Interviewer: How does a nanobody grip a surface that mixes small alanines and greasy aromatic rings with charged groups that prefer water? The target is an ester cyclase from Sphingomonas sp.

Target: MTSQTFRTAITLGLVLVLGGSAFAHADSRSDVAARNRATFALAVTIWESGDVARLADVIGDHYVGHTAAGDRDLAGLRARIAAFRAGLLEPRLTIIDQLSDGDRLATRLRAEGRDAATGAPVIMVGLNISRFEQGRVVEEWPVWERVPAAR

Starting nanobody: QVQLVESGGGSVQAGGSLRLSCAASGNIGNLIIMGWFRQGPGKEREGVASINTFFSTTYYTDSVKGRFTISQDNAKNTIYLQMNSLKPEDTAMYFCAGSNSEKAKVLDPEDYDYWGRGTQVTVSS

In silico complex, binder last:
Amino acid sequence: MTSQTFRTAITLGLVLVLGGSAFAHADSRSDVAARNRATFALAVTIWESGDVARLADVIGDHYVGHTAAGDRDLAGLRARIAAFRAGLLEPRLTIIDQLSDGDRLATRLRAEGRDAATGAPVIMVGLNISRFEQGRVVEEWPVWERVPAAR
Amino acid sequence: QVQLVESGGGSVQAGGSLRLSCAASGNIGNLIIMGWFRQGPGKEREGVASINTFFSTTYYTDSVKGRFTISQDNAKNTIYLQMNSLKPEDTAMYFCAGSNSEKAKVLDPEDYDYWGRGTQVTVSS
Repeated sequence: MTSQTFRTAITLGLVLVLGGSAFAHADSRSDVAARNRATFALAVTIWESGDVARLADVIGDHYVGHTAAGDRDLAGLRARIAAFRAGLLEPRLTIIDQLSDGDRLATRLRAEGRDAATGAPVIMVGLNISRFEQGRVVEEWPVWERVPAAR
Repeated sequence: QVQLVESGGGSVQAGGSLRLSCAASGNIGNLIIMGWFRQGPGKEREGVASINTFFSTTYYTDSVKGRFTISQDNAKNTIYLQMNSLKPEDTAMYFCAGSNSEKAKVLDPEDYDYWGRGTQVTVSS
């Protein structure tokens, strides 16, 4: 398109409309949030695969998970991932929703699988606040709740 | 280090009910599955029920299905065994156990790493 129509509001309507990248609206908070979301997504893949050798890619030194049952260290996190994978067919962990604020994410999660004995779906919903340092989780506050069976 | 402490054992007449509790403490974040096992006089320890610590899915030996219910309370780090319609053949020392192995067979005592001291259940006719 020649410049005849876009000098104005239009620096090429396609450009403004298409805004393909995080143009001038990106800032360091947006970059931090994007990095932390990527780390969390990788953590979800570790949960689903069980490749706990890669936890160092997503979990920082001196990690603490604060749960209703008490604090967990990295060994406790490994056991939690193993419990997620054990005893069920096709375990899956899905990020449903996420909010960012500074070095923290609040994540809404769904965990599901099928009971190996009955084939029935088993569903948990979770909320997790995670705090990051240098793109790795150093603290988190997970809460999980079982979805009741329909009546 | 993981400690498992059972309670709630005792004597009841056949047809009665008991509820066992197992409180877990120490480095319990390593536990993937928890369960109840029992051992009668002169017999080998056998699996009764177990529960996955994330999904709370449950497993039962055939002789207790429909009568026993395993459950957990994550806030108290406690699992329970509700035993209804008790029979004299349910008489045994009942043990709480935990495993930190993803590959553990859910009712095989050889795959469990941590054990309580047991609580006696006696069912009289």

Designer: It must repay the cost of displacing that water. Every structure and outcome here comes from calculation, not experiment. Numbering is sequential along each chain; swapped residues are the binder's, and the partners they touch are the target's.

Interviewer: What does N52I/F55L/T57I do?

Designer: Asn52 hydrogen-bonds to the backbone of Ala83 and Ala86, Phe55 contacts a hydrophobic patch around Phe84, and Thr57 meets Val122. Predicted affinity increases greatly, making this the parent sequence. The binder shifts: Leu55 touches Phe84 and Leu88 and bonds through its backbone to Arg146, Ile57 reaches Gly87, Leu88 and Asp115, and CDR1 gains contacts. That repositioning may explain the gain.

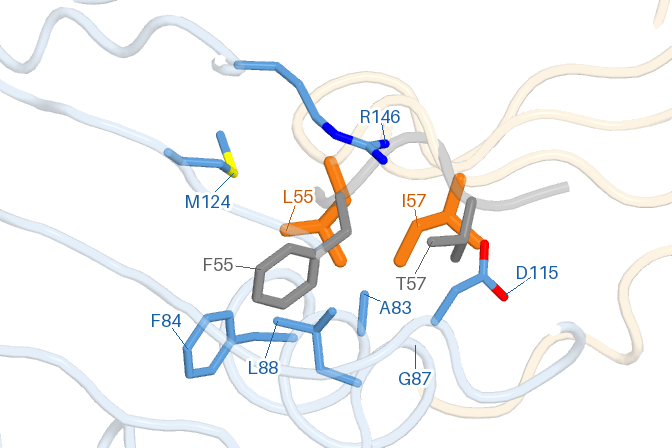
F55L/T57I near target Phe84, Leu88 and Arg146, with old side chains gray, new ones orange and target residues blue. Throughout, dashed lines are the polar contacts of just the one model drawn; the discussion ignores those that don't recur across predictions.

Interviewer: And I33A/V106F?

Designer: Neither old residue holds a lasting contact. Computed binding goes up sharply, and both swaps stay. Phe106 covers Ala83 and Ala86, plausibly burying exposed helix surface, and binder Glu102 gains a salt bridge to Arg78. Ala33 could contribute indirectly.

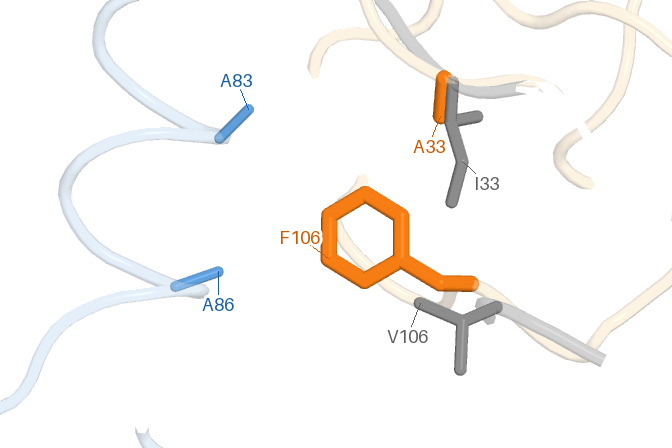
V106F/I33A with target Ala83 and Ala86.

Interviewer: What about I52N/I57S/E102P?

Designer: Ile52 grazes Ala83, Ile57 lies against Leu88, and Glu102 pairs with Arg78. This mutant is inferior by the score. Asn52 bonds to Ala83's backbone and Ser57 to Asp115 and Arg146, but losing the salt bridge may outweigh that.

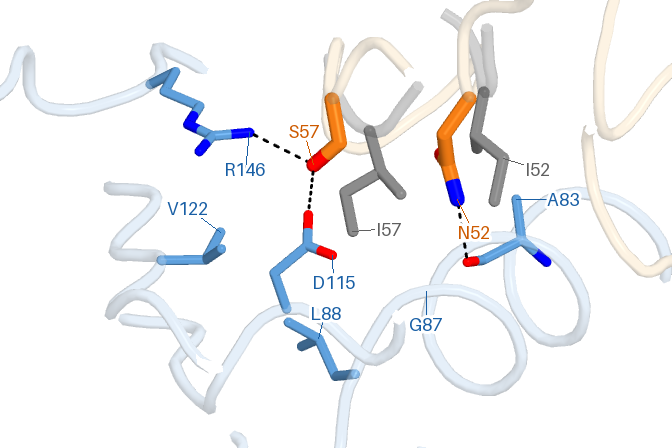
I57S/I52N with target Ala83, Asp115 and Arg146.

Interviewer: How does I52R/L55F/S101G fare?

Designer: Ile52 and Ser101 skim the target helix, while Leu55 contacts Phe84 and Leu88. Predicted affinity decreases steeply. No reliable bound arrangement emerges, so crowding by the larger side chains is only a guess.

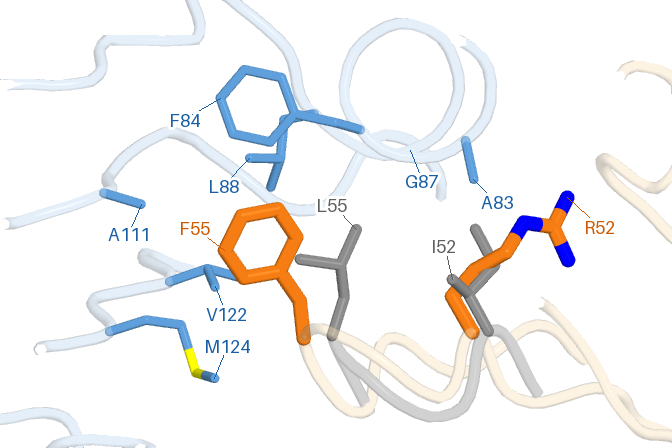
L55F/I52R with target Ala83, Phe84 and Leu88.

Interviewer: And G29Y/F54L/F106I?

Designer: Gly29 brushes the loop around Ala69, Phe54 contacts Arg80, Ala83 and Phe84, and Phe106 covers Ala83 and Ala86. Computed binding goes far down, with no dependable placement. Lost aromatic packing or added bulk at 29 could be responsible.

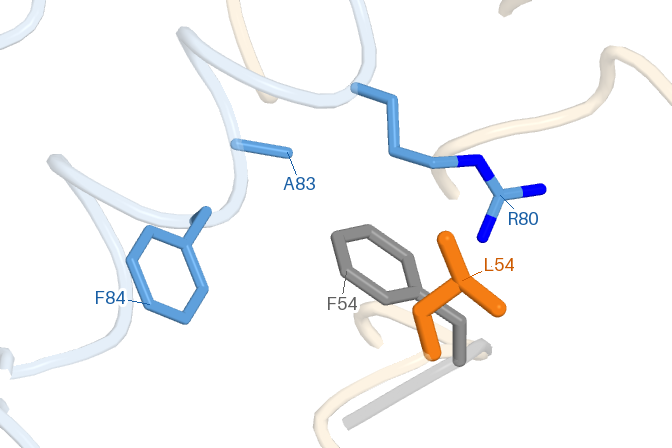
F54L laid onto the parent's pose, with target Arg80, Ala83 and Phe84.

Interviewer: What comes of N27R/F54Y/Y59R?

Designer: Asn27 lightly meets Asp71, Phe54 adjoins Phe84, and Tyr59 rests on Ala117. The mutant is far inferior by the score. Its placement is uncertain, so contacts cannot say whether the charges or the hydroxyl matter.

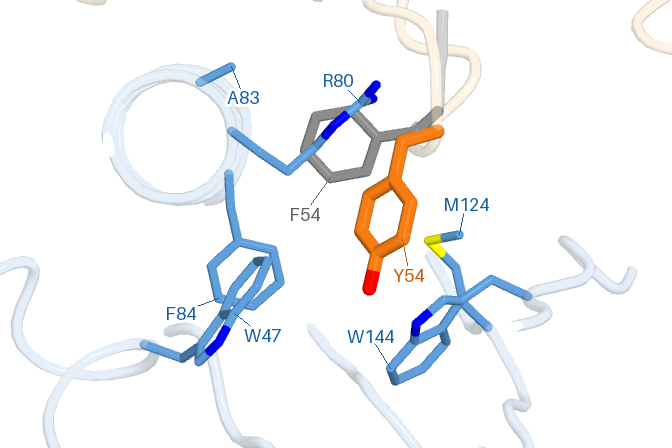
F54Y with target Trp47, Phe84 and Trp144.

Interviewer: And I32L/S101T/E102S?

Designer: Ile32 lies across Ala79, Arg80 and Ala83, Ser101 grazes Ala79, and Glu102 pairs with Arg78. Predicted affinity decreases. Leu32 misses Arg80, and Ser102 touches Ala82 and Ala83 without a salt bridge, so both shape and charge may count.

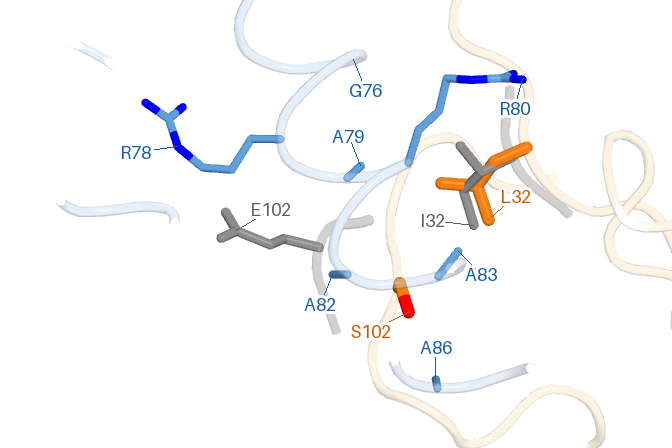
E102S/I32L with target Arg78, Arg80 and Ala83.

Interviewer: What happens with N30I/S56G/E102P?

Designer: Asn30 hydrogen-bonds to Asp73, Ser56's backbone bonds to Arg146, and Glu102 engages Arg78. Computed binding goes down heavily. Ile30 merely brushes Asp71, Gly56 skims Arg146, and Pro102 meets Ala79 and Ala82, probably a poor exchange for those polar links.

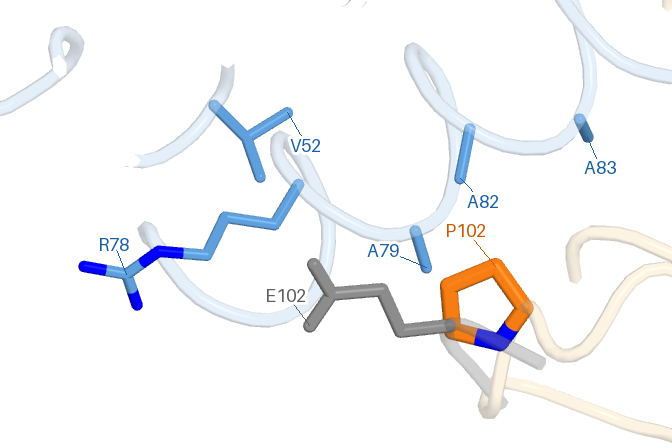
E102P with target Arg78, Ala79 and Ala82.

Interviewer: And G29R/L55K/S101A?

Designer: Gly29 borders the Ala69 loop, Leu55 touches Phe84 and Leu88, and Ser101 skims Ala79. Predicted affinity decreases greatly, and no trustworthy complex appears. Lysine's charge may suit that greasy patch poorly, and arginine may crowd the loop.

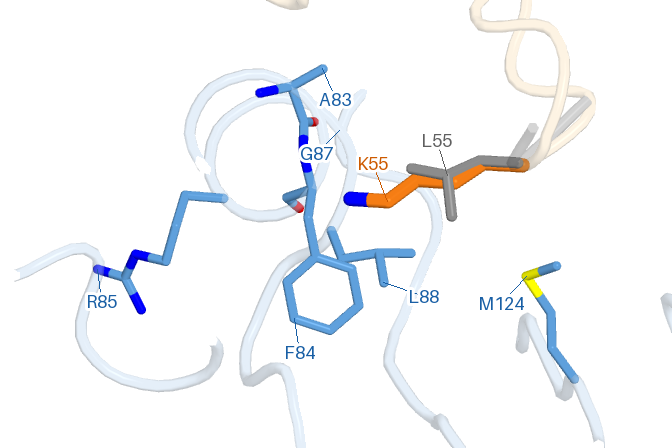
L55K laid onto the parent's pose, with target Phe84 and Leu88.

Interviewer: What about I28T/I32T/L55I?

Designer: Ile28 contacts Ala69, Ile32 the helix around Arg80, and Leu55 Phe84, Leu88 and Arg146. By the score, this one is inferior. Thr28 bonds to Ala69's backbone and Thr32 keeps the helix contacts, but Ile55 trades Leu88 and Arg146 for Met124. That trade, or the accompanying loss of binder Glu102's salt bridge, may be the cost.

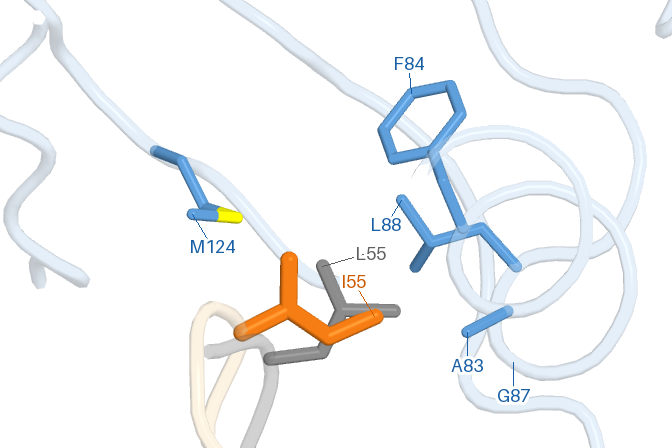
L55I with target Phe84, Leu88 and Met124.

Interviewer: And N27A/L55I/S101G?

Designer: Asn27 grazes Asp71, Leu55 sits against Phe84 and Leu88, and Ser101 brushes Ala79. Computed binding goes down sharply, leaving no credible contacts to explain it. Both L55I mutants lose, hinting that branching near the backbone fits badly, though neither isolates it.

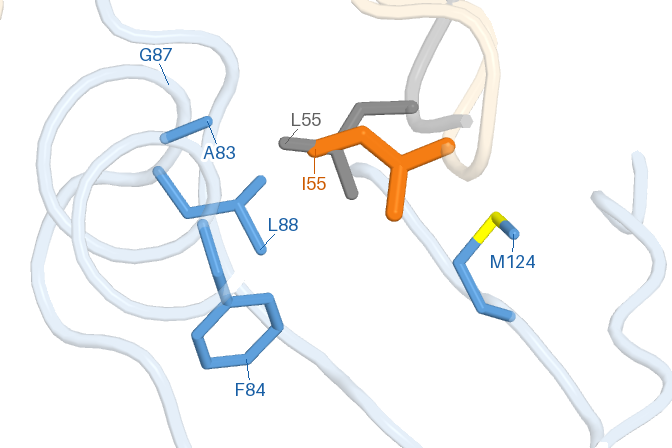
L55I with target Phe84, Gly87 and Leu88.

Interviewer: What does G29F/I57H give?

Designer: Gly29 skirts the Ala69 loop, and Ile57 contacts Gly87, Leu88 and Asp115. It is much inferior by the score, with its docking unresolved. Again, there may be no room for bulk at 29.

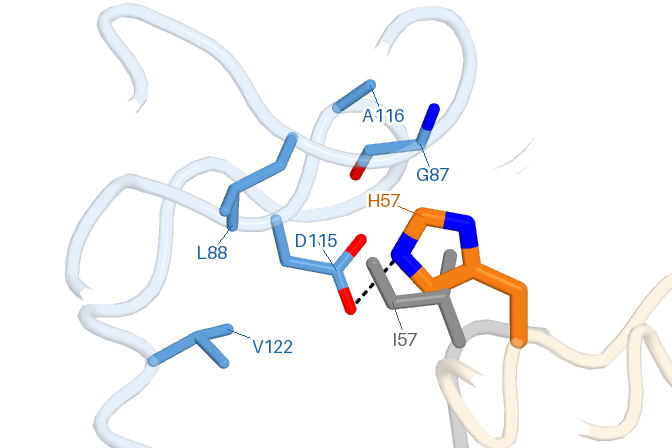
I57H with target Gly87, Leu88 and Asp115.

Interviewer: And N30D/I32A?

Designer: Asn30 bonds to Asp73, and Ile32 spans Ala79, Arg80 and Ala83. Predicted affinity decreases severely. Neither replacement keeps a stable contact; aspartate probably repels target Asp73, while alanine seems too short to reach the helix.

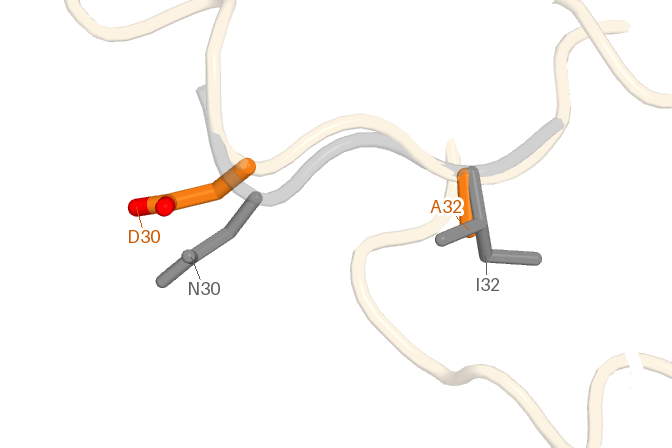
N30D/I32A with the old binder laid onto the new pose and no target residue near enough to draw.

Interviewer: How about I28S/I57N/Y59V?

Designer: Ile28 touches Ala69, Ile57 Leu88 and its neighbors, and Tyr59 Ala117. Computed binding goes a long way down. Ser28 and Asn57 bond to the backbone of Ala69 and Gly87 respectively, but Val59 loses contact. Reduced nonpolar burial may outweigh the new bonds.

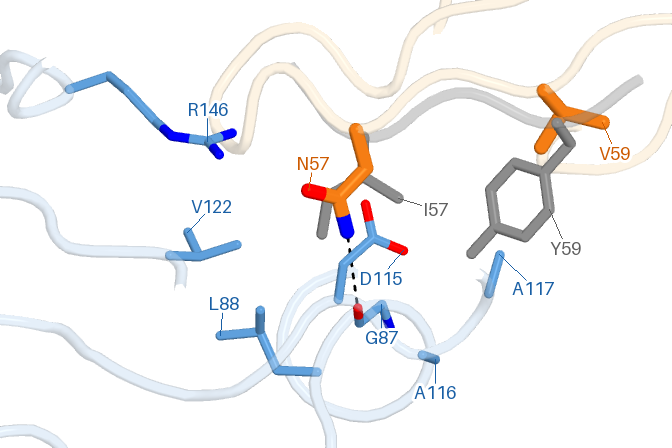
I57N/Y59V with target Gly87, Asp115 and Ala117.

Interviewer: And I52N/I57S/N100T?

Designer: Ile52 grazes Ala83 and Gly87, Ile57 contacts Leu88 and Asp115, and Asn100 brushes Ala79. Predicted affinity increases, so this becomes the parent sequence. Asn52 bonds to Ala83's backbone, Ser57 bonds to Asp115 and Arg146, and CDR1 gains backbone bonds, while Thr100 still only skims Ala79. The same CDR2 pair loses alongside E102P, suggesting that binder Glu102 matters, although N100T may also help.

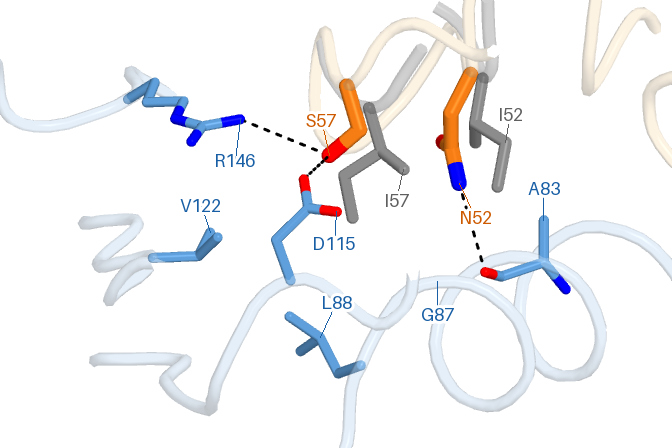
I57S/I52N with target Ala83, Asp115 and Arg146.

Interviewer: What about G29Q/N52F/S57A?

Designer: Gly29 shares a backbone hydrogen bond with Ala69, Asn52 bonds to Ala83, and Ser57 to Asp115 and Arg146. Computed binding goes down steeply, with no convincing arrangement. Removing those polar side chains or crowding the loop could explain it.

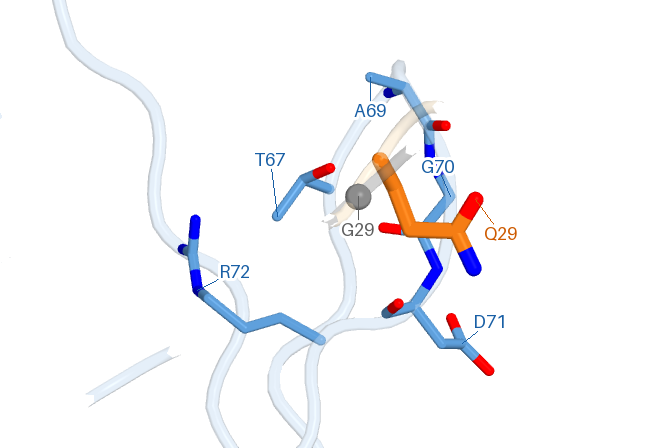
G29Q laid onto the parent's pose, with target Ala69, Gly70 and Asp71.

Interviewer: Which design comes out best?

Designer: The one carrying I33A/F55L/T57S/N100T/V106F, with Asn52 restored. It is far superior to the start by the score, and its interface is confidently predicted.

Final sequence: QVQLVESGGGSVQAGGSLRLSCAASGNIGNLIAMGWFRQGPGKEREGVASINTFLSSTYYTDSVKGRFTISQDNAKNTIYLQMNSLKPEDTAMYFCAGSTSEKAKFLDPEDYDYWGRGTQVTVSS

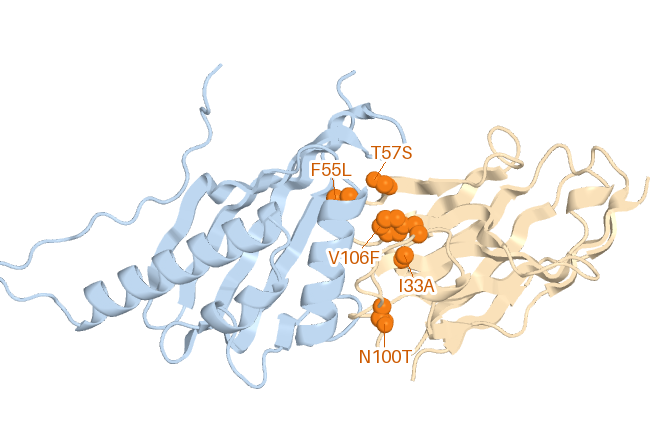
The whole final complex, target pale blue and binder pale orange, with side chains that differ from the start as orange spheres.

Interviewer: So what does this target want?

Designer: With swaps arriving in groups, individual preferences remain inferences. In CDR1, the predictions favor glycine at 29 against the target's Ala69 loop, a neutral amide at 30 for Asp73, and isoleucine at 32 along the helix. In CDR2, they favor phenylalanine at 54 among target Trp47, Phe84 and Trp144, leucine at 55 beside Leu88, small hydrogen-bonding residues at 52 and 57, and tyrosine at 59 on Ala117. In CDR3, they favor glutamate at 102 for target Arg78 and phenylalanine at 106 over Ala83 and Ala86. They argue against bulk at binder positions 29 and 52, an acid at 30, lysine or isoleucine at 55, and giving up the salt bridge at 102.